A surface made of exposed strand edges, loops and mixed polar and nonpolar side chains poses a double problem: a binder must replace the water that hydrogen-bonds to it while also fitting its hydrophobic parts. The target here was a DUF1659 domain-containing protein from Bacillales, and the binder was a nanobody. Every structure and effect on binding described below came from a predictive model's assessment of the interface, not from experiment.

Target sequence: MADQIPVSSTLRIDFETGLTEKGDIAFKRRSFTNIKTEATAEQLFSTAVAISSVQNYPMSEVTRVDTYSLIG

Starting nanobody: QVQLQESGGGLVQAGGSLRLTCALSERDLSIKIVGWFRQPPGKEREFVASLTGINDYPHYTDSVKGRFTISRDNAENTLYLQMNSLKTEDTAVYYCAAGIRGKSIRAEYFDYWGQGTQVTVSS

Structure prediction before any mutation:
């Protein structure tokens, strides 16, 4: 009978920045902490698209990271 | 587990065009890169083109830039390689591949492979 309580959310956006001579794909990660825990996937993805539209590197991945407290 | 099947290979005259198709047996959201490799006669398998990330950002080997176009149709679960202005040097077995890591265009970073389709370009 344990419950979880939302504590924090982070929006993480990975941008592809290039290709190395070895063939490795280079990424730059931008993290936006202090995201409202009730934000929906649609709101977060739309926000990521908007950020992507005003910078030069293509958006590669959008992730939310949520932290919960467990209480029993 | 996703399975890949190439089609569309064949014999074509230099200067001609072919469109390769790769059918993926299922939608696998963990796949982060899809691409095409080729193995010319007597040579090692080499990278041709890939799509990376949610925006399908393309990479091409230099020898095919401007002639080949990689694309995909997520609704049909299908990857394409449009090959224009074909040269005899493009003769190879072409392989479709997919990877769950998406960190490199090197072959060892691709986890799923098709059986290959032969493309032969005659002069």
């Amino acid at each position: 009978m344990a419950d979880q309580i939302p504590v924090s959310s982070t929006l993480r956006i990975d941008f592809e920045t290039g290709l190395t001579e070895k063939g490795d794909i280079a990424f730059k990660r931008r993290s936006f902490t202090n995201i409202k825990t009730e934000a929906t996937a649609e709101q977060l993805f739309s926000t990521a698209v908007a950020i992507s539209s005003v910078q030069n590197y293509p958006m590669s991945e959008v992730t939310r990271v949520d932290t919960y407290s467990l209480i029993g | 587990q996703v399975q890949l099947q190439e089609s569309g290979g064949g014999l074509v005259q230099a200067g001609g065009s072919l469109r390769l198709t790769c059918a993926l047996s299922e939608r696998d959201l963990s796949i982060k890169i899809v691409g095409w490799f080729r193995q010319p006669p007597g040579k090692e398998r080499e990278f041709v083109a890939s799509l990376t990330g949610i925006n399908d950002y393309p990479h091409y080997t230099d020898s095919v830039k401007g002639r080949f176009t990689i694309s995909r149709d997520n609704a049909e679960n299908t990857l394409y390689l449009q090959m224009n202005s074909l040269k005899t040097e493009d003769t190879a077995v072409y392989y479709c591949a997919a990877g769950i890591r998406g960190k490199s265009i090197r072959a060892e970073y691709f986890d799923y492979w098709g059986q290959g389709t032969q493309v032969t370009v005659s002069s």

Residues were numbered sequentially along each chain, without an antibody numbering scheme. Initially, the nanobody's CDR2 lay against target Glu16, Phe45 and the stretch from Pro58 to Ser60, while CDR3 followed target Lys22 to Ile25. Each design was made from, and compared with, the best one so far, called the parent.

The first mutation, N55A, replaced a CDR2 asparagine that hydrogen-bonded to the backbone of target Met59. It was predicted to strengthen binding and was kept. Ala55 bonded to Met59 through its own backbone, and binder Ile54 gained contact with target Glu61. The smaller side chain probably let the two main chains settle together.

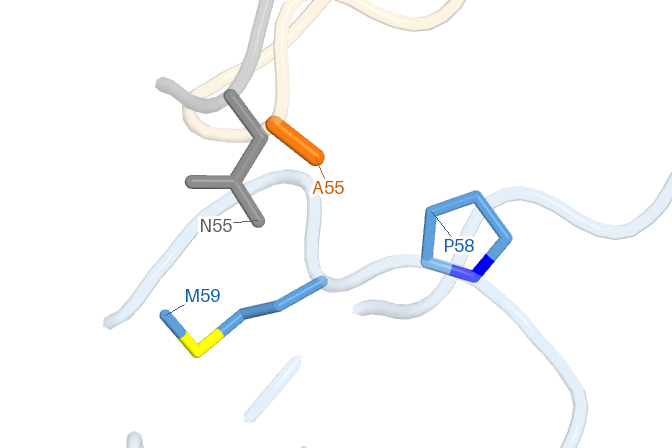
N55A beside target Pro58 and Met59, with the old side chain in gray, the new one in orange and target residues in blue. In every panel, a dashed line is a polar contact in that particular model; the description keeps to bonds found in a majority of the models.

S104F and R106E altered CDR3, where Ser104 hydrogen-bonded to the backbone of target Gly23, and Arg106 bonded to the backbone of Lys22 and formed a salt bridge with Asp24. The predicted effect was strongly negative. The model could not place this nanobody reliably. Glutamate might have been repelled by Asp24, or phenylalanine might have crowded the turn.

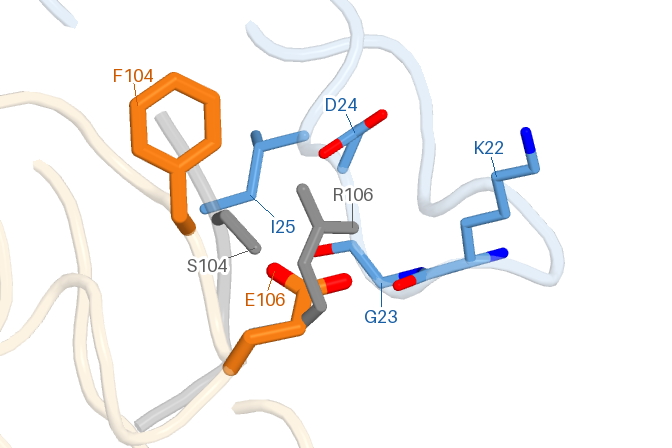
S104F and R106E, superimposed on the parent's pose, with target Lys22 to Ile25.

I54S was paired with R106K. Binder Ile54 rested against target Phe45, Met59, Ser60 and Glu61 and shared a backbone hydrogen bond with Ser60, while Arg106 held Lys22 and Asp24. This design ranked far lower, and its position on the target was uncertain. Serine presumably left the hydrophobic patch uncovered, and lysine, although positive, lacks arginine's array of hydrogen-bond donors.

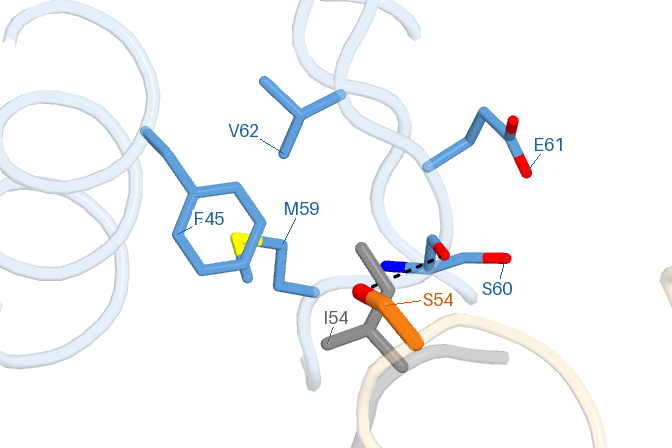
I54S with target Phe45 and Met59 to Val62.

G53S added a side chain to a CDR2 glycine that only grazed target Ser60. The mutation was predicted to be deleterious. Ser53 found no lasting partner, binder residues 54 and 55 lost their backbone bonds to the target, and Thr52 lost contact with target Ile25. Glycine's small size or conformational freedom seemed necessary to seat the loop.

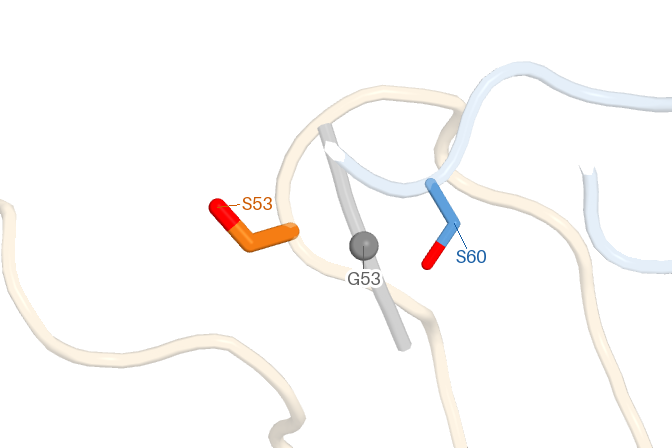
G53S near target Ser60.

G53T changed the same glycine, together with I105M in CDR3, where Ile105 lay against target Leu19 and Gly23 and bonded to the Gly23 backbone. The pair was predicted to weaken binding. Met105 kept those contacts and also reached target Ile25, and binder residues 104 and 106 gained contacts too. However, CDR2 suffered the same losses as with serine, which again implicated the side chain at 53.

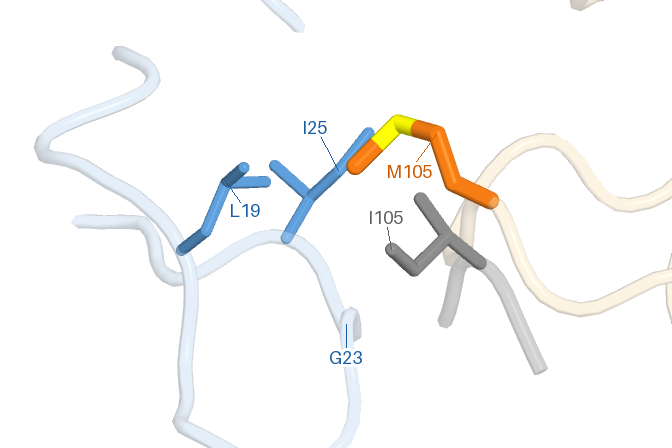
I105M with target Leu19, Gly23 and Ile25.

I54S and I105P replaced the isoleucines that covered target Phe45 and Met59 on one side and Leu19 on the other. The design fell far below the parent in rank. No dependable binding geometry emerged. Both mutations reduced hydrophobic bulk, and proline, lacking an amide hydrogen, may also have disrupted backbone pairing with target Gly23.

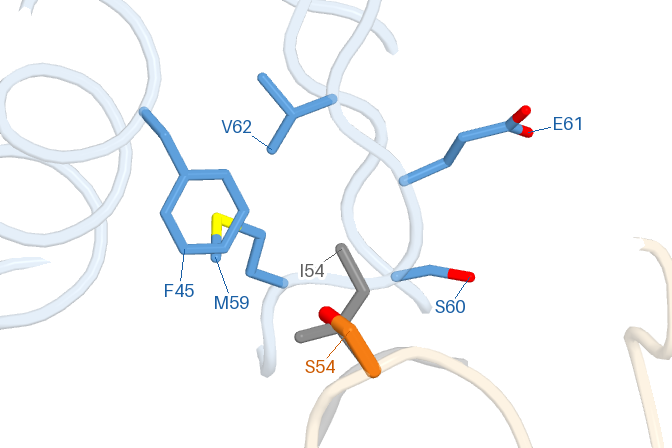
I54S, superimposed on the parent's pose, with target Phe45 and Met59 to Val62.

I54L and Y57H both fell in CDR2, at the isoleucine facing target Phe45 and a tyrosine lying against target Glu16 and Pro58. Their predicted effect was positive, and this design became the parent. Leu54 and His57 touched the same residues as their predecessors, so the contacts did not explain the gain or show which mutation supplied it.

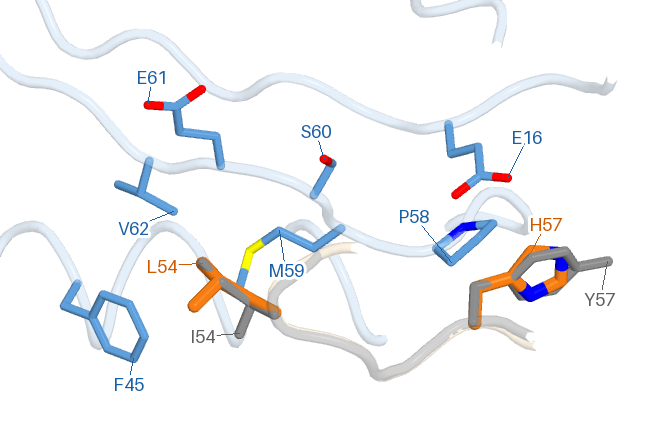
I54L and Y57H with target Glu16, Phe45 and Pro58 to Val62.

K32R and S104N changed a CDR1 lysine, by then only brushing target Glu61, and the serine bonded to target Gly23. The combination ranked lower. Arg32 formed a salt bridge with Glu61, and Asn104 kept the Gly23 bond and added one to target Asp24, but binder Arg106 lost its salt bridge to that aspartate. Asn104 may have competed with Arg106 for the same partner.

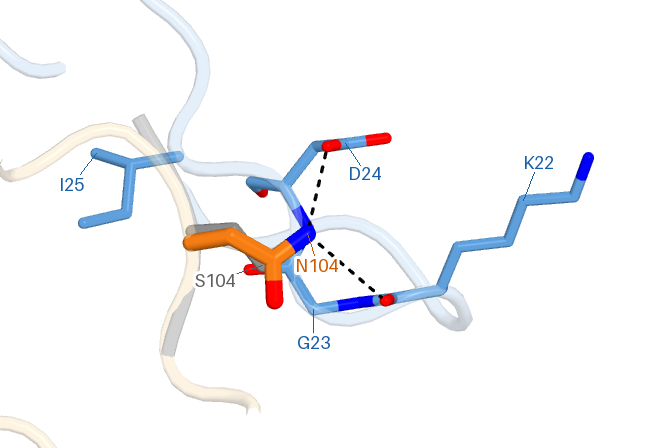
S104N with target Lys22 to Ile25.

K103Y and R106Y put tyrosines in place of Lys103, whose backbone paired with target Ile25, and Arg106, the partner of Lys22 and Asp24. Binding was predicted to weaken sharply. The model settled on no reliable arrangement, so causes could only be inferred: tyrosine cannot form the salt bridge, and two rings may have been too bulky for the loop.

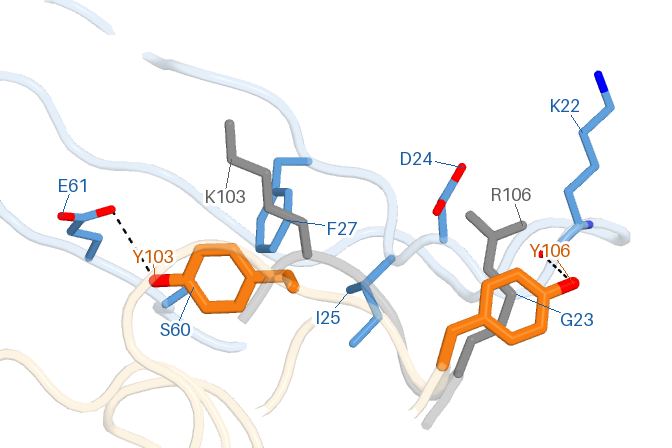
K103Y and R106Y with target Lys22 to Ile25, Phe27, Ser60 and Glu61.

L54H and H57K returned to the CDR2 residues facing target Phe45 and Met59, and Glu16 and Pro58, respectively. Together they were predicted to be deleterious. His54 retained most contacts and added a backbone bond to Met59, while Lys57 touched the same partners without forming a salt bridge to Glu16. A polar ring may have suited the hydrophobic patch less well than leucine.

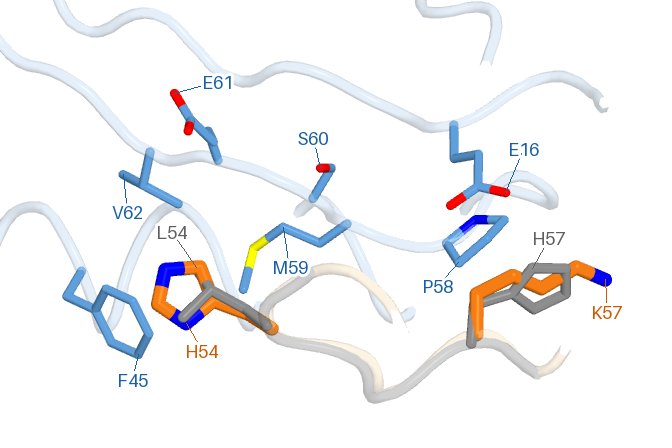
L54H and H57K with target Glu16, Phe45 and Pro58 to Val62.

I33E changed a CDR1 residue in marginal contact with target Ile25, and K103T changed the lysine paired with that residue's backbone. The design ranked higher and became the parent. Glu33 made no persistent target contact, whereas Thr103 kept the backbone bond and met target Phe27. Binder Ser104 gained a bond to target Asp24, although binder His59 lost contact with Leu19. Threonine's preference for extended conformations may have helped, but neither mutation was tested alone.

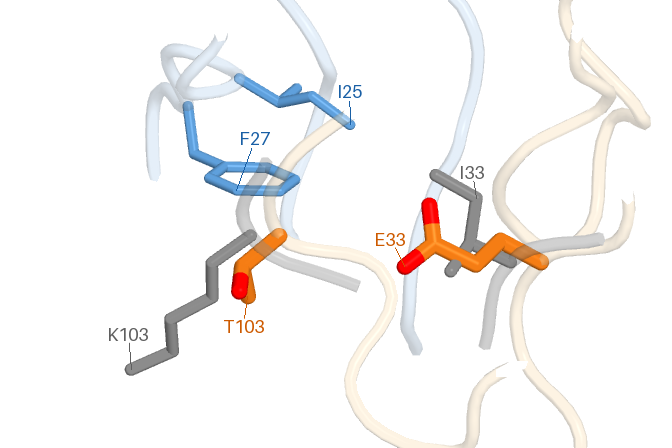
K103T and I33E with target Ile25 and Phe27.

T52L and G102R replaced Thr52, which now hydrogen-bonded to target Glu16 and touched Ile25, and Gly102, which skimmed target Ile25 and Phe27. The predicted effect was large and negative. Arg102 formed salt bridges with target Asp14 and Glu61, but also approached the like-charged Arg29. Leu52 could not bond to Glu16, and binder residues 54, 103 and 104 each lost an interaction. The new salt bridges apparently did not repay the disturbance to both loops.

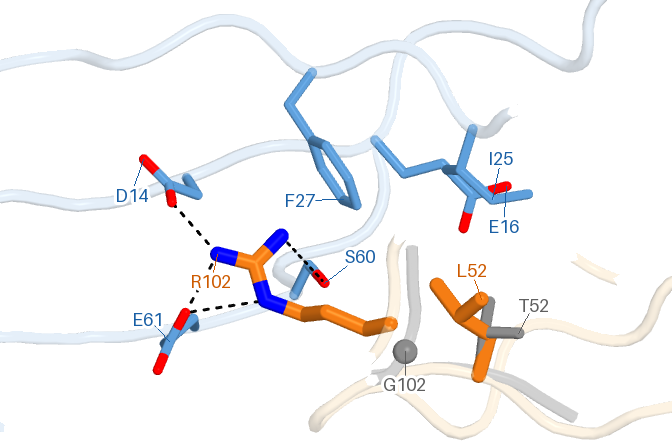
G102R and T52L with target Asp14, Glu16, Ile25, Phe27, Ser60 and Glu61.

S104K and I105V altered the serine bonded to target Gly23 and Asp24 and the isoleucine against Leu19 and Gly23. They were predicted to be strongly deleterious. Lys104 formed a salt bridge with Asp24 but gave up the Gly23 bond, and Val105 kept its predecessor's partners. The short hydroxyl side chain may have fitted this turn better, and valine may have buried less surface.

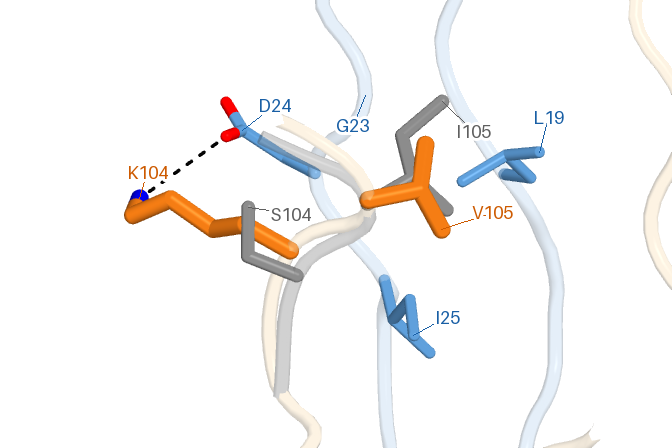
I105V and S104K with target Leu19, Gly23, Asp24 and Ile25.

L54S and T103L changed the leucine that now spanned target Phe45 and Met59 to Val62, and the threonine beside target Ile25 and Phe27. This design ranked far lower. Like the other Ser54 designs, it could not be placed with confidence. That pattern suggested a need for hydrophobic bulk at 54, although serine always came with a second mutation.

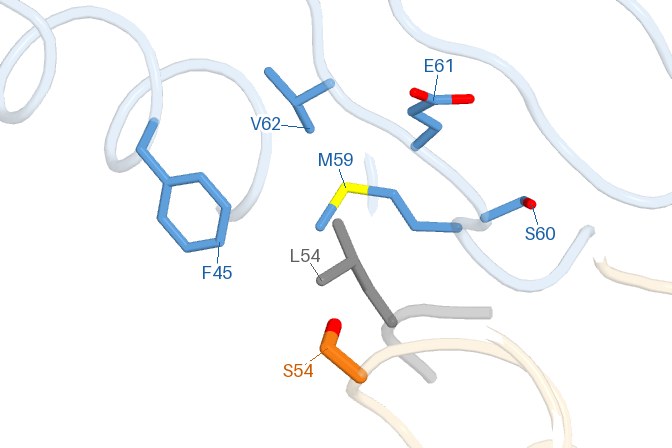
L54S, superimposed on the parent's pose, with target Phe45 and Met59 to Val62.

T52K and G102A revisited the threonine bonded to target Glu16 and the glycine near Ile25 and Phe27. The pair was predicted to weaken binding greatly. Lys52 still touched Ile25 but did not engage Glu16, despite its opposite charge. Ala102 gained nothing, and binder Ser104 lost its bond to Asp24. As with Leu52, loss of the threonine hydroxyl was a plausible cause.

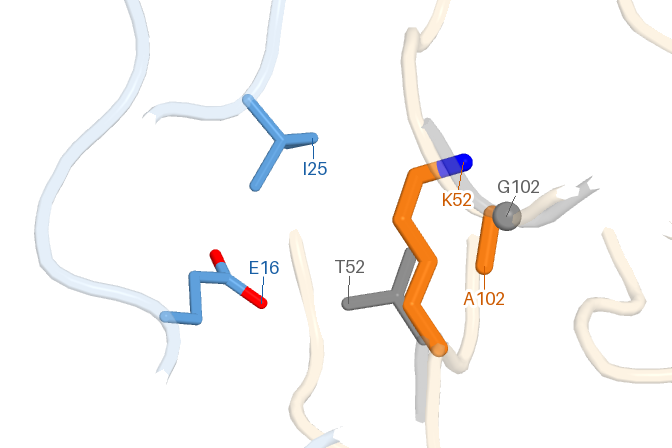
T52K and G102A with target Glu16 and Ile25.

G102S and R106A changed that same glycine and the arginine holding target Lys22 and Asp24. The predicted effect was negative. Ser102 hydrogen-bonded to target Ser60, but Ala106 lost both of arginine's interactions and only brushed Gly23. The new bond probably could not offset that loss.

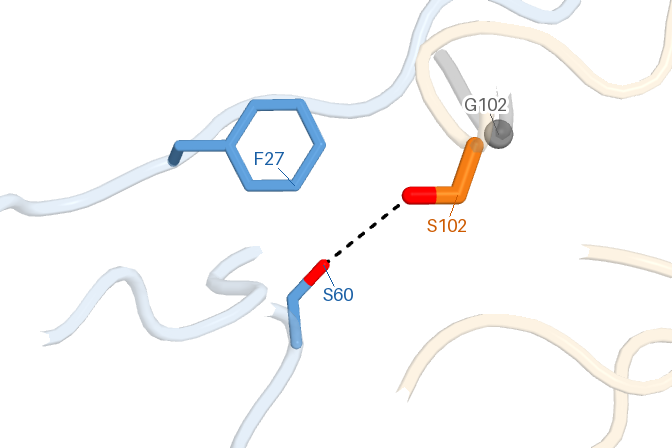
G102S with target Phe27 and Ser60.

The best design therefore carried N55A, I54L, Y57H, I33E and K103T. It ranked far above the starting nanobody, and its predicted interface was of moderate confidence.

Final nanobody: QVQLQESGGGLVQAGGSLRLTCALSERDLSIKEVGWFRQPPGKEREFVASLTGLADHPHYTDSVKGRFTISRDNAENTLYLQMNSLKTEDTAVYYCAAGIRGTSIRAEYFDYWGQGTQVTVSS

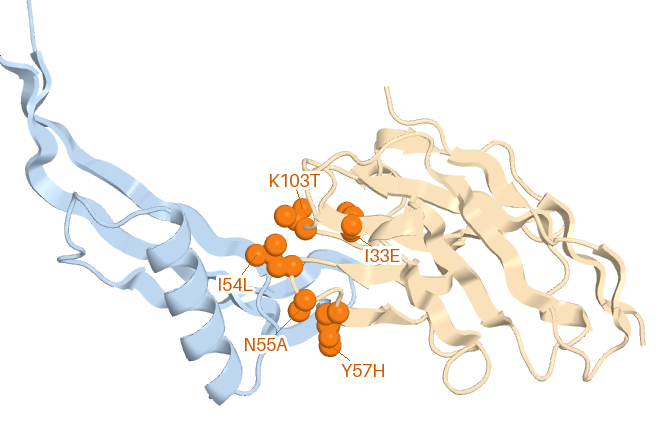
The final complex, with the target in pale blue, the nanobody in pale orange and side chains that differ from the start as orange spheres.

For this target, the predictions favored two loops held by backbone hydrogen bonds: binder residues 54 and 55 against target Met59 and Ser60, and residues 103 and 105 against target Ile25 and Gly23. In CDR2 they favored glycine at 53, a large aliphatic residue at 54 to cover target Phe45 and Met59, and alanine at 55. Binder Thr52 and His59 supplied hydrogen bonds to target Glu16, His57 lay against Pro58, and Lys32 of CDR1 paired with Glu61. In CDR3 the preferred set was glycine at 102, threonine at 103 beside target Phe27, serine at 104, isoleucine at 105 against Leu19, and arginine at 106 for Lys22 and Asp24.

The predictions disfavored a side chain at 53. With less certainty, because the mutations came in pairs, they also disfavored polar residues at 54, enlargement of 52, 102 or 104, and any tested replacement of Arg106. New salt bridges that came at the expense of existing interactions did not improve predicted binding.